# Mutating a nanobody against S100-A1

The target is S100-A1, a small calcium-binding protein: VSQLESAMESLIKVFHTYSSKEGDKYKLSKAELKSLLQGELNDFLSASKDPMVVEKIMSDLDENQDGEVDFQEFVVLVAALTVACNEFFIESMKN

The starting nanobody is: QVQLVESGGGLVQAGGSLRLSCAASGFTSLIFYNAWYRQAPGKEREWVAAILLNEAYTKYADSVKGRFTISRDNAKNTVYLQMNSLKPEDTAVYYCYVRTLGRYWGQGTQVTVSA

Structure prediction before any mutation:
């Protein structure tokens, strides 16, 4: 199993760890998304410091406006964060 | 409608200070980070400073370390660049950059540092 394949597996496992807690076990509720951000992305997103983070993310990702985030939408979020973080690191390394 | 409004530029003597502001409005998307860039005449646009949504993570170009400070007011959705001990080589158009799912640039504000 390659490093990239392990990263993909971890991404899938993280999603299901949080989505399986209540309601639709294959989608993230607003509360489950908040828990995921606080538990897994807190250092980058400051979810506990900005009470509107979940609403902003839902506005960006919830295409069908059902108030939940499916796995595909979650992957879009992770990709966007990865690109933004990579951009930030590359620019700071140029100096 | 998304707007970035830059202010605080101007003419200043070497050794002086300026504070640039960039007020963001109309954003419903999460802002992942803010940055300042600058472009002197005849040169490529260069990165100056950046601040993540987690404000503890700031970074500076070596040429401005110790002199410039980036900060952010989340309540006003505004980012600042405090520029101290200014030098003629700091003369440039300064651009605000906002990174969400998209990339947004301000129109720029001129900073001119005279000897």
């Amino acid at each position: 199993v390659s490093q990239l394949e392990s990263a993909m597996e971890s991404l899938i496992k993280v999603f299901h760890t949080y989505s399986s807690k209540e309601g639709d076990k294959y989608k993230l509720s607003k509360a489950e998304l908040k828990s995921l951000l606080q538990g897994e992305l807190n250092d980058f997103l400051s979810a506990s410091k900005d009470p509107m983070v979940v609403e902003k993310i839902m506005s960006d990702l919830d295409e069908n406006q059902d108030g939940e985030v499916d796995f595909q939408e979650f992957v879009v979020l992770v990709a966007a964060l990865t690109v933004a973080c990579n951009e930030f690191f590359i620019e700071s390394m140029k100096n | 409608q998304v707007q970035l409004v830059e202010s605080g530029g101007g003419l200043v003597q070497a050794g002086g200070s300026l504070r640039l502001s960039c007020a963001a409005s109309g954003f419903t998307s999460l802002i992942f980070y803010n940055a300042w860039y600058r472009q002197a005449p005849g040169k490529e646009r260069e990165w100056v400073a950046a601040i993540l949504l987690n404000e503890a993570y700031t970074k500076y170009a070596d040429s401005v370390k110790g002199r410039f400070t980036i900060s952010r007011d989340n309540a006003k959705n505004t980012v600042y660049l405090q520029m101290n001990s200014l030098k003629p080589e700091d003369t440039a158009v300064y651009y605000c950059y906002v990174r969400t799912l998209g990339r947004y640039w301000g129109q720029g504000t001129q900073v001119t540092v005279s000897a």

The site is largely helical. On the target, Leu45, Val53, Ile57, Ala80, Leu81, Ala84 and Phe88 offer a nonpolar surface, flanked by the acidic Asp60 and Glu87. The nanobody covers it with all three CDR loops and a little framework. Residues are numbered sequentially along each chain, not by an antibody scheme.

Nothing here is measured: every structure and every outcome is a computed prediction. Each variant is built on the current lead and compared with it, beginning with the starting nanobody.

## L30M/Y33R

With L30M/Y33R, the complex is predicted to form far less readily. In the lead's CDR1, Leu30 rests against the target's Val53, Lys56 and Ile57, while Tyr33 covers Ala84 and Phe88 and hydrogen-bonds to Glu87. Arginine might seem a natural partner for that glutamate, but it also brings charge onto a nonpolar patch. The variant has no reliable modelled pose, so its contacts can't confirm this.

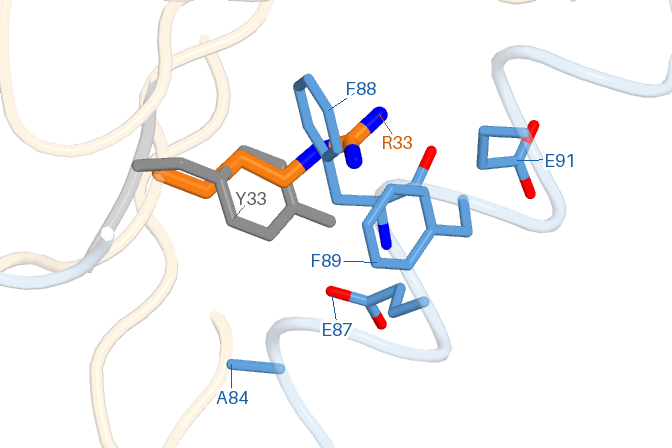
Y33R overlaid on the lead's pose near Ala84, Glu87 and Phe88, with the old side chain gray, the new one orange and target residues blue. Only one of the repeated predictions is pictured each time, with dashes for its possible hydrogen bonds; the text counts only contacts that most of the models share.

## Y33R/N54S

For the nanobody in complex with S100-A1, Y33R/N54S is a strongly affinity-reducing change in the prediction. Asn54, in CDR2, hydrogen-bonds to the backbone of the target's Asp43, a reach the shorter serine may lack. Again the placement is uncertain. Arg33 is common to both setbacks, making it the likelier cause, though it isn't tested alone.

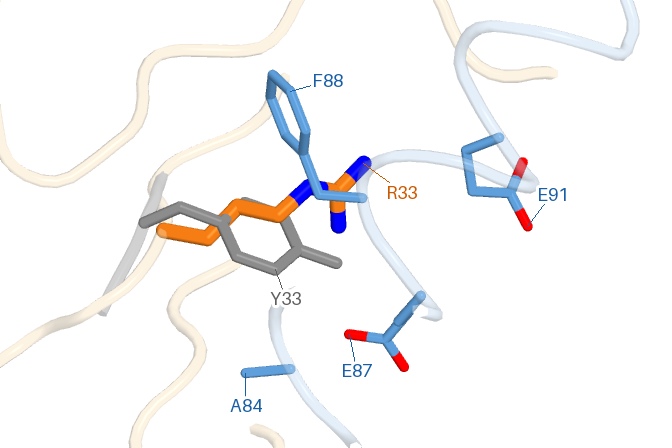
Y33R laid onto the lead's pose beside the target's Ala84, Glu87, Phe88 and Glu91.

## T28D/F32L/N54E

Next comes T28D/F32L/N54E, and the predicted call is reduced binding. The binder's Thr28 only grazes the target's Lys56, but Phe32 sits against Ala80, Leu81 and Ala84. Leucine offers less surface there, and Glu54 cannot donate the side-chain hydrogen bond that asparagine can. Either could matter, but no dependable pose emerges.

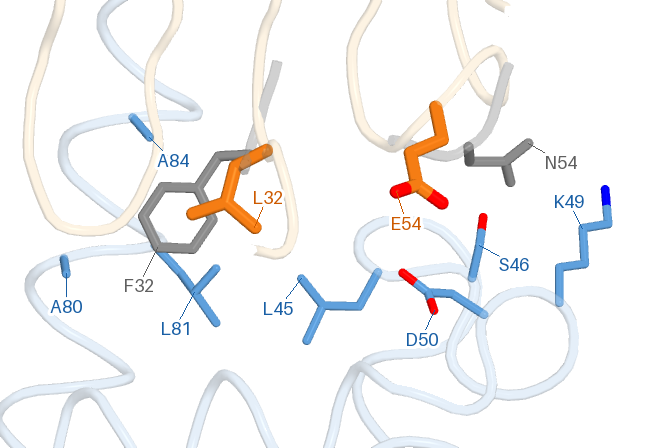
N54E and F32L overlaid on the lead's pose, with the target's Leu45, Lys49, Ala80 and Leu81.

## A50D/L101H

The A50D/L101H substitutions reduce predicted affinity. The binder's Ala50 touches the target's Phe88, and Leu101, in CDR3, lies against Asp60. Pressing a carboxylate against an aromatic face is plausibly costly, although without a trustworthy pose the histidine can't be cleared.

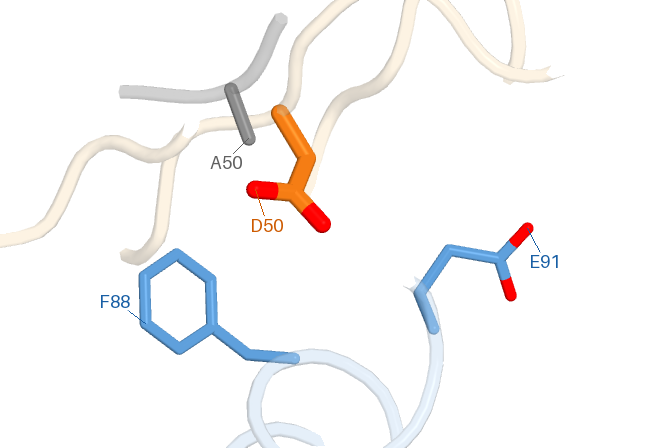
A50D beside the target's Phe88 and Glu91.

## Y33D/Y57F

The Y33D/Y57F mutant is expected to bind far less avidly than the lead. The binder's Tyr57 is only at the fringe of the interface, and phenylalanine is a modest change. Asp33, however, removes the ring covering the target's Ala84 and Phe88 and puts a negative charge near Glu87. That seems the likelier problem, though this pose too is unresolved.

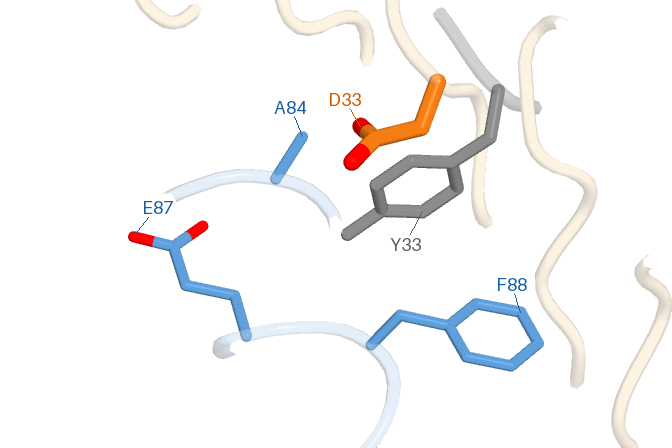
Y33D with the target's Ala84, Glu87 and Phe88.

## L30I/Y57D/L101Y

Introduced into the binder, L30I/Y57D/L101Y gives improved predicted affinity. Where Leu101 met just the target's Asp60, Tyr101 hydrogen-bonds to it and also lies against Leu61, Val76 and Ala80. Tyrosine suits such a spot, with a ring for the nonpolar surface and a hydroxyl for the acid.

Ile30 keeps the contacts with Val53 and Ile57 and the backbone hydrogen bond to Asp60, and Asp57 settles against the target's Phe88. The binder's Phe32 now reaches Leu45 and Leu77, while Tyr33 and Arg103 lose their polar links to Glu87. The credit can't be divided, and all three mutations enter the new lead.

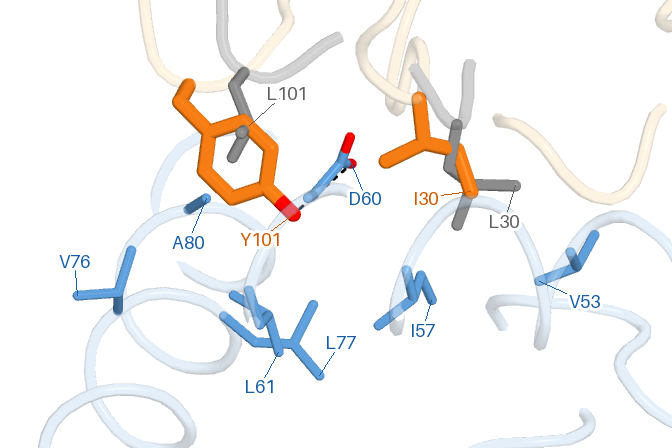
L30I and L101Y among the target's Val53, Ile57, Asp60, Leu61, Val76 and Ala80.

## T100N/Y101M

Upon T100N/Y101M, the modelled complex forms less readily. Of the tyrosine's contacts, Met101 retains only the target's Ala80, and the hydrogen bond to Asp60 is gone. Asn100 gives up threonine's faint touch on Ala80. The larger loss is at 101, suggesting that a flexible nonpolar chain can't replace the ring and hydroxyl.

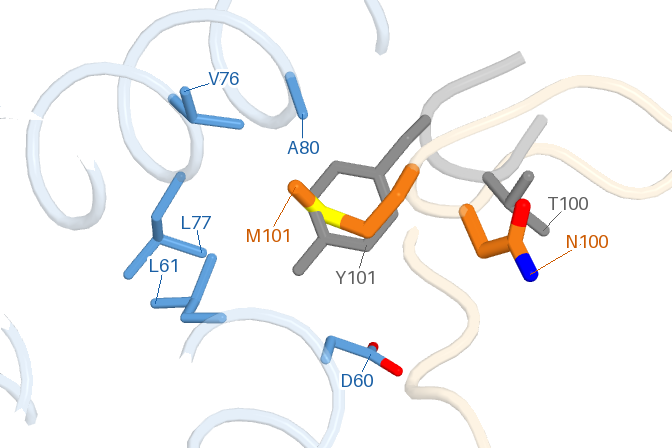
Y101M and T100N near the target's Asp60, Leu61, Val76 and Ala80.

## T58I/R99I

In this complex, T58I/R99I is computed to be an affinity-enhancing change. Arg99, in CDR3, lies across the target's Val83 and Ala84 and forms a salt bridge with Glu87. Ile99 touches the same residues without the charge, and the binder's Tyr97 loses its hydrogen bond to Glu87. Position 58 only skims Phe88 before and after.

A compact hydrophobe may suit this stretch of helix well enough to outweigh a salt bridge. Both mutations are carried forward.

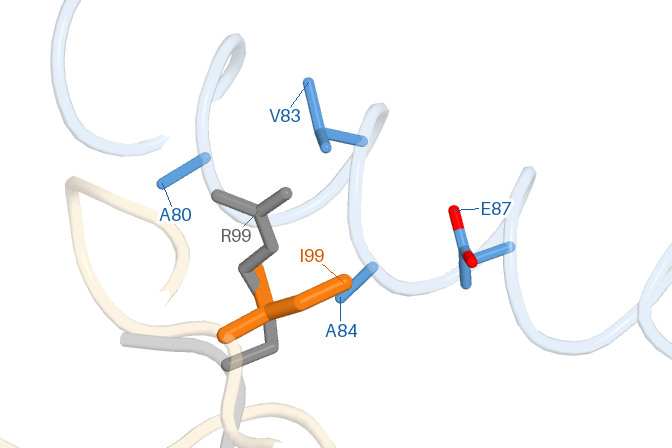
R99I against the target's Ala80, Val83, Ala84 and Glu87.

## I30P/Y33K/L52F

For I30P/Y33K/L52F, the prediction is sharply reduced binding. Proline has no backbone NH to donate, which threatens the hydrogen bond from binder position 30 to the target's Asp60. Lys33 again places charge by Ala84 and Phe88, and Phe52 adds bulk where leucine already meets Phe88. The variant can't be placed with confidence, so all three remain suspects.

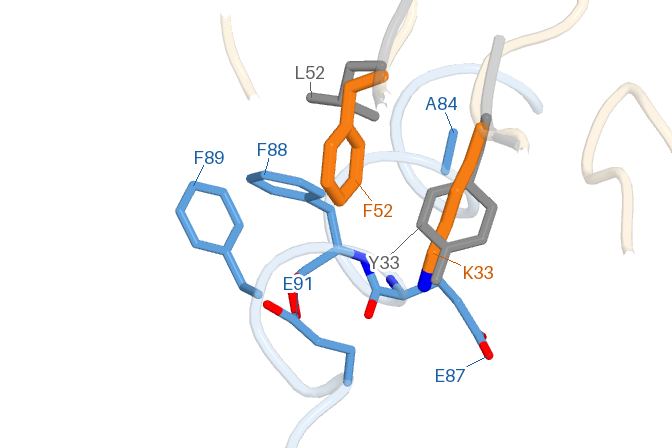
Y33K and L52F overlaid on the lead's pose, near the target's Ala84, Glu87, Phe88 and Phe89.

## F32Y/N54Y/K59Y

The F32Y/N54Y/K59Y substitutions greatly reduce predicted affinity. Tyr32 leaves the target's Leu45 for Leu81 and Ala84. Tyr54 abandons the hydrogen bond to Asp43 and moves to Lys49, Asp50 and Val53, while Tyr59 keeps Phe88 and adds Ser92 and Asn95.

With so many new contacts, the size of the drop isn't easily explained. One clue is that the binder's Ile30, Ile99 and Tyr101 each lose a nonpolar partner, as if the extra bulk unseats it.

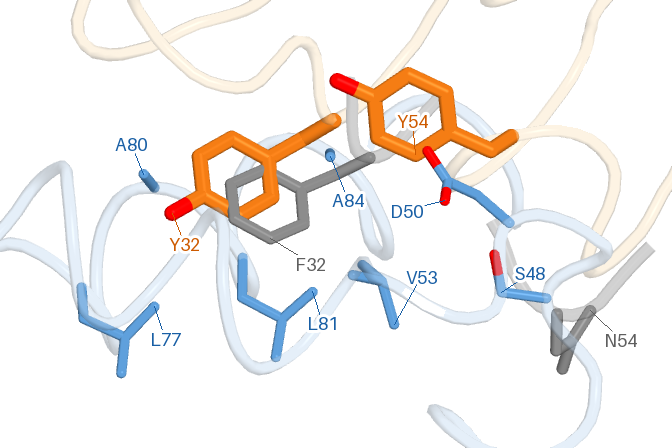
F32Y and N54Y with the target's Asp50, Val53, Leu77, Ala80 and Leu81.

## N54S/Y101L

The N54S/Y101L mutant should, by prediction, bind less avidly than the lead. Leu101 still touches the target's Asp60 and Leu61 but loses Val76, Ala80 and the hydrogen bond. Ser54 fails to hold the backbone of Asp43. Restoring leucine supports a role for Tyr101, though the serine may share the cost.

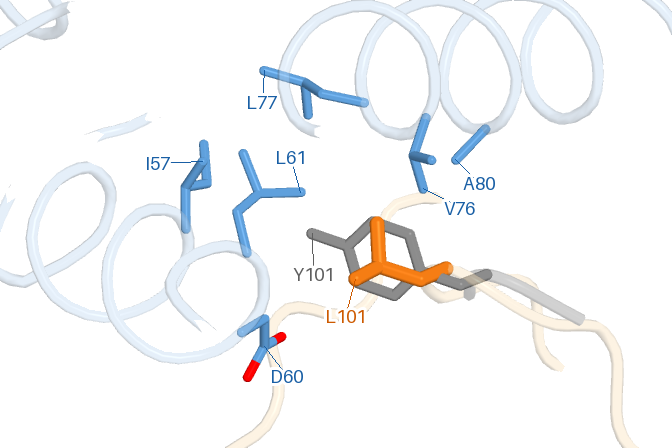
Y101L beside the target's Asp60, Leu61, Val76 and Ala80.

## Y33L/R103K

Introducing Y33L/R103K gives an affinity that is predicted to improve. Leu33 keeps the target's Ala84 and Phe88 and trades Glu87 for Met93. The binder's Trp47 and Ala50 also meet Met93, and Leu52 reaches Phe89, extending the hydrophobic cluster. Position 33 apparently needs nonpolar surface more than it needs a ring.

In CDR3, Arg103 only brushes Val83, whereas Lys103 forms a salt bridge with Glu87. Either mutation could drive the gain, and both join the lead.

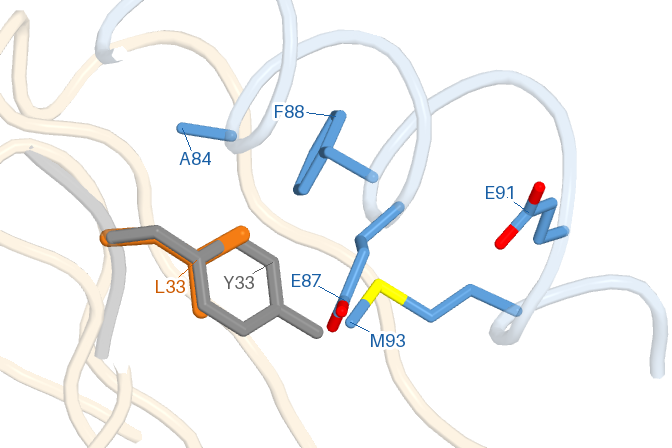
Y33L among the target's Ala84, Glu87, Phe88 and Met93.

## Y101R/K103D

With Y101R/K103D, the complex is expected to form far less readily. Arg101 makes salt bridges with the target's Asp60 and Glu63 but lets go of Leu61 and Ala80. Asp103 loses the bridge to Glu87, which it would tend to repel, and the binder's Trp47 and Ala50 slip off Met93. The new ion pairs don't appear to repay these losses.

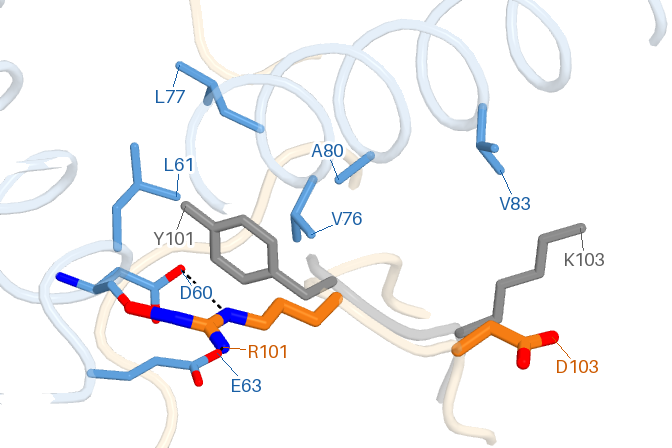
Y101R and K103D with the target's Asp60, Leu61, Glu63, Ala80 and Val83.

## N34M/T100N

For the modelled complex, N34M/T100N is roughly affinity-neutral, and the lead stays. Binder position 34 makes no lasting target contact with either side chain, and position 100 just grazes Ala80 either way. Some contacts elsewhere fade at no evident cost. This tolerance of Asn100 points to Y101M as the trouble in T100N/Y101M, albeit on a different background.

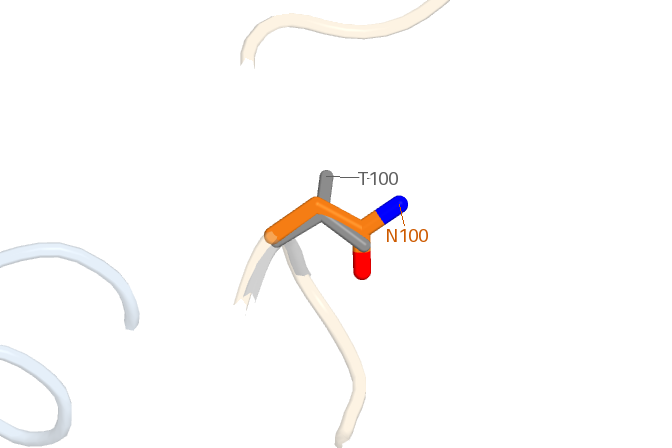
T100N, with no target residue near enough to be drawn.

## F32L/L33K

The predicted call on F32L/L33K is reduced binding. Leu32 touches the target's Ala80 and Leu81 but doesn't reach Leu45 or Leu77. Lys33 forms salt bridges with Glu87 and Glu91, yet loses Met93, as do the binder's Trp47 and Ala50. Even with acidic partners available, charge at 33 seems a poor trade for the hydrophobic cluster, though the smaller residue at 32 may contribute.

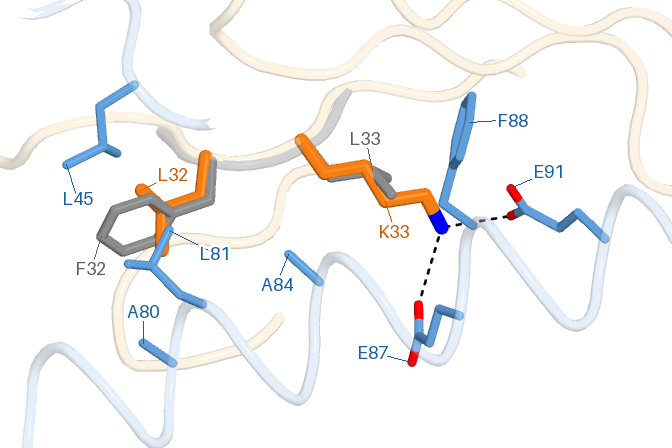
F32L and L33K near the target's Leu45, Ala80, Leu81, Glu87, Phe88 and Glu91.

## Y97F/Y101D

The Y97F/Y101D substitutions strongly reduce computed affinity. In the current lead, Tyr97 again hydrogen-bonds to the target's Glu87; Phe97 stays in contact but lacks the hydroxyl. Asp101 makes no sustained contact at all, as might be expected of a short acid facing Asp60 and a nonpolar patch.

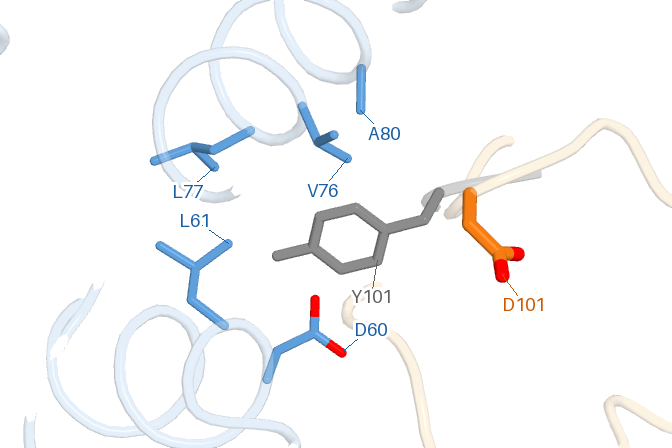
Y101D with the target's Asp60, Leu61, Val76, Leu77 and Ala80.

## The final design

The best design overall carries L30I/Y33L/Y57D/T58I/R99I/L101Y/R103K. It is predicted to bind far better than the starting nanobody, with a confidently modelled interface.

Its sequence is: QVQLVESGGGLVQAGGSLRLSCAASGFTSIIFLNAWYRQAPGKEREWVAAILLNEADIKYADSVKGRFTISRDNAKNTVYLQMNSLKPEDTAVYYCYVITYGKYWGQGTQVTVSA

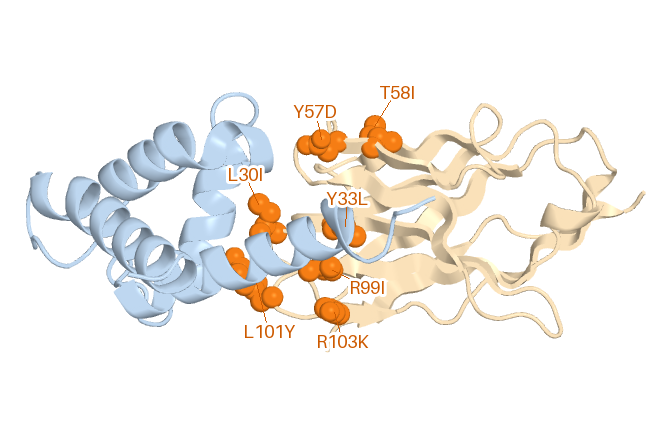
The final complex, with the target pale blue, the binder pale orange and side chains that differ from the start as orange spheres.

## What S100-A1 wants from a binder

The predictions favor hydrophobic coverage of the target's helices. That means an aliphatic residue at binder position 30 for Val53 and Ile57, phenylalanine at 32 for Leu45, Leu77 and Ala80, and isoleucine at 99 for Val83 and Ala84. Leucine at 33, with Trp47, Ala50 and Leu52, covers the patch around the target's Phe88 and Met93.

Polar groups are favored around that core. The binder's Tyr101 bonds to Asp60 while covering Leu61, Val76 and Ala80, and Ser29 and the backbone of Ile30 also hold Asp60. Asn54 bonds to the backbone of Asp43, and Tyr97 and Lys103 engage Glu87.

The predictions argue against charge at 33, acids at 50, 101 or 103, proline at 30, and replacing Phe32, Asn54 or Tyr101, though each of these was tried only alongside other mutations. Above all, they discourage giving up nonpolar contact to gain a salt bridge, however inviting the target's acids look.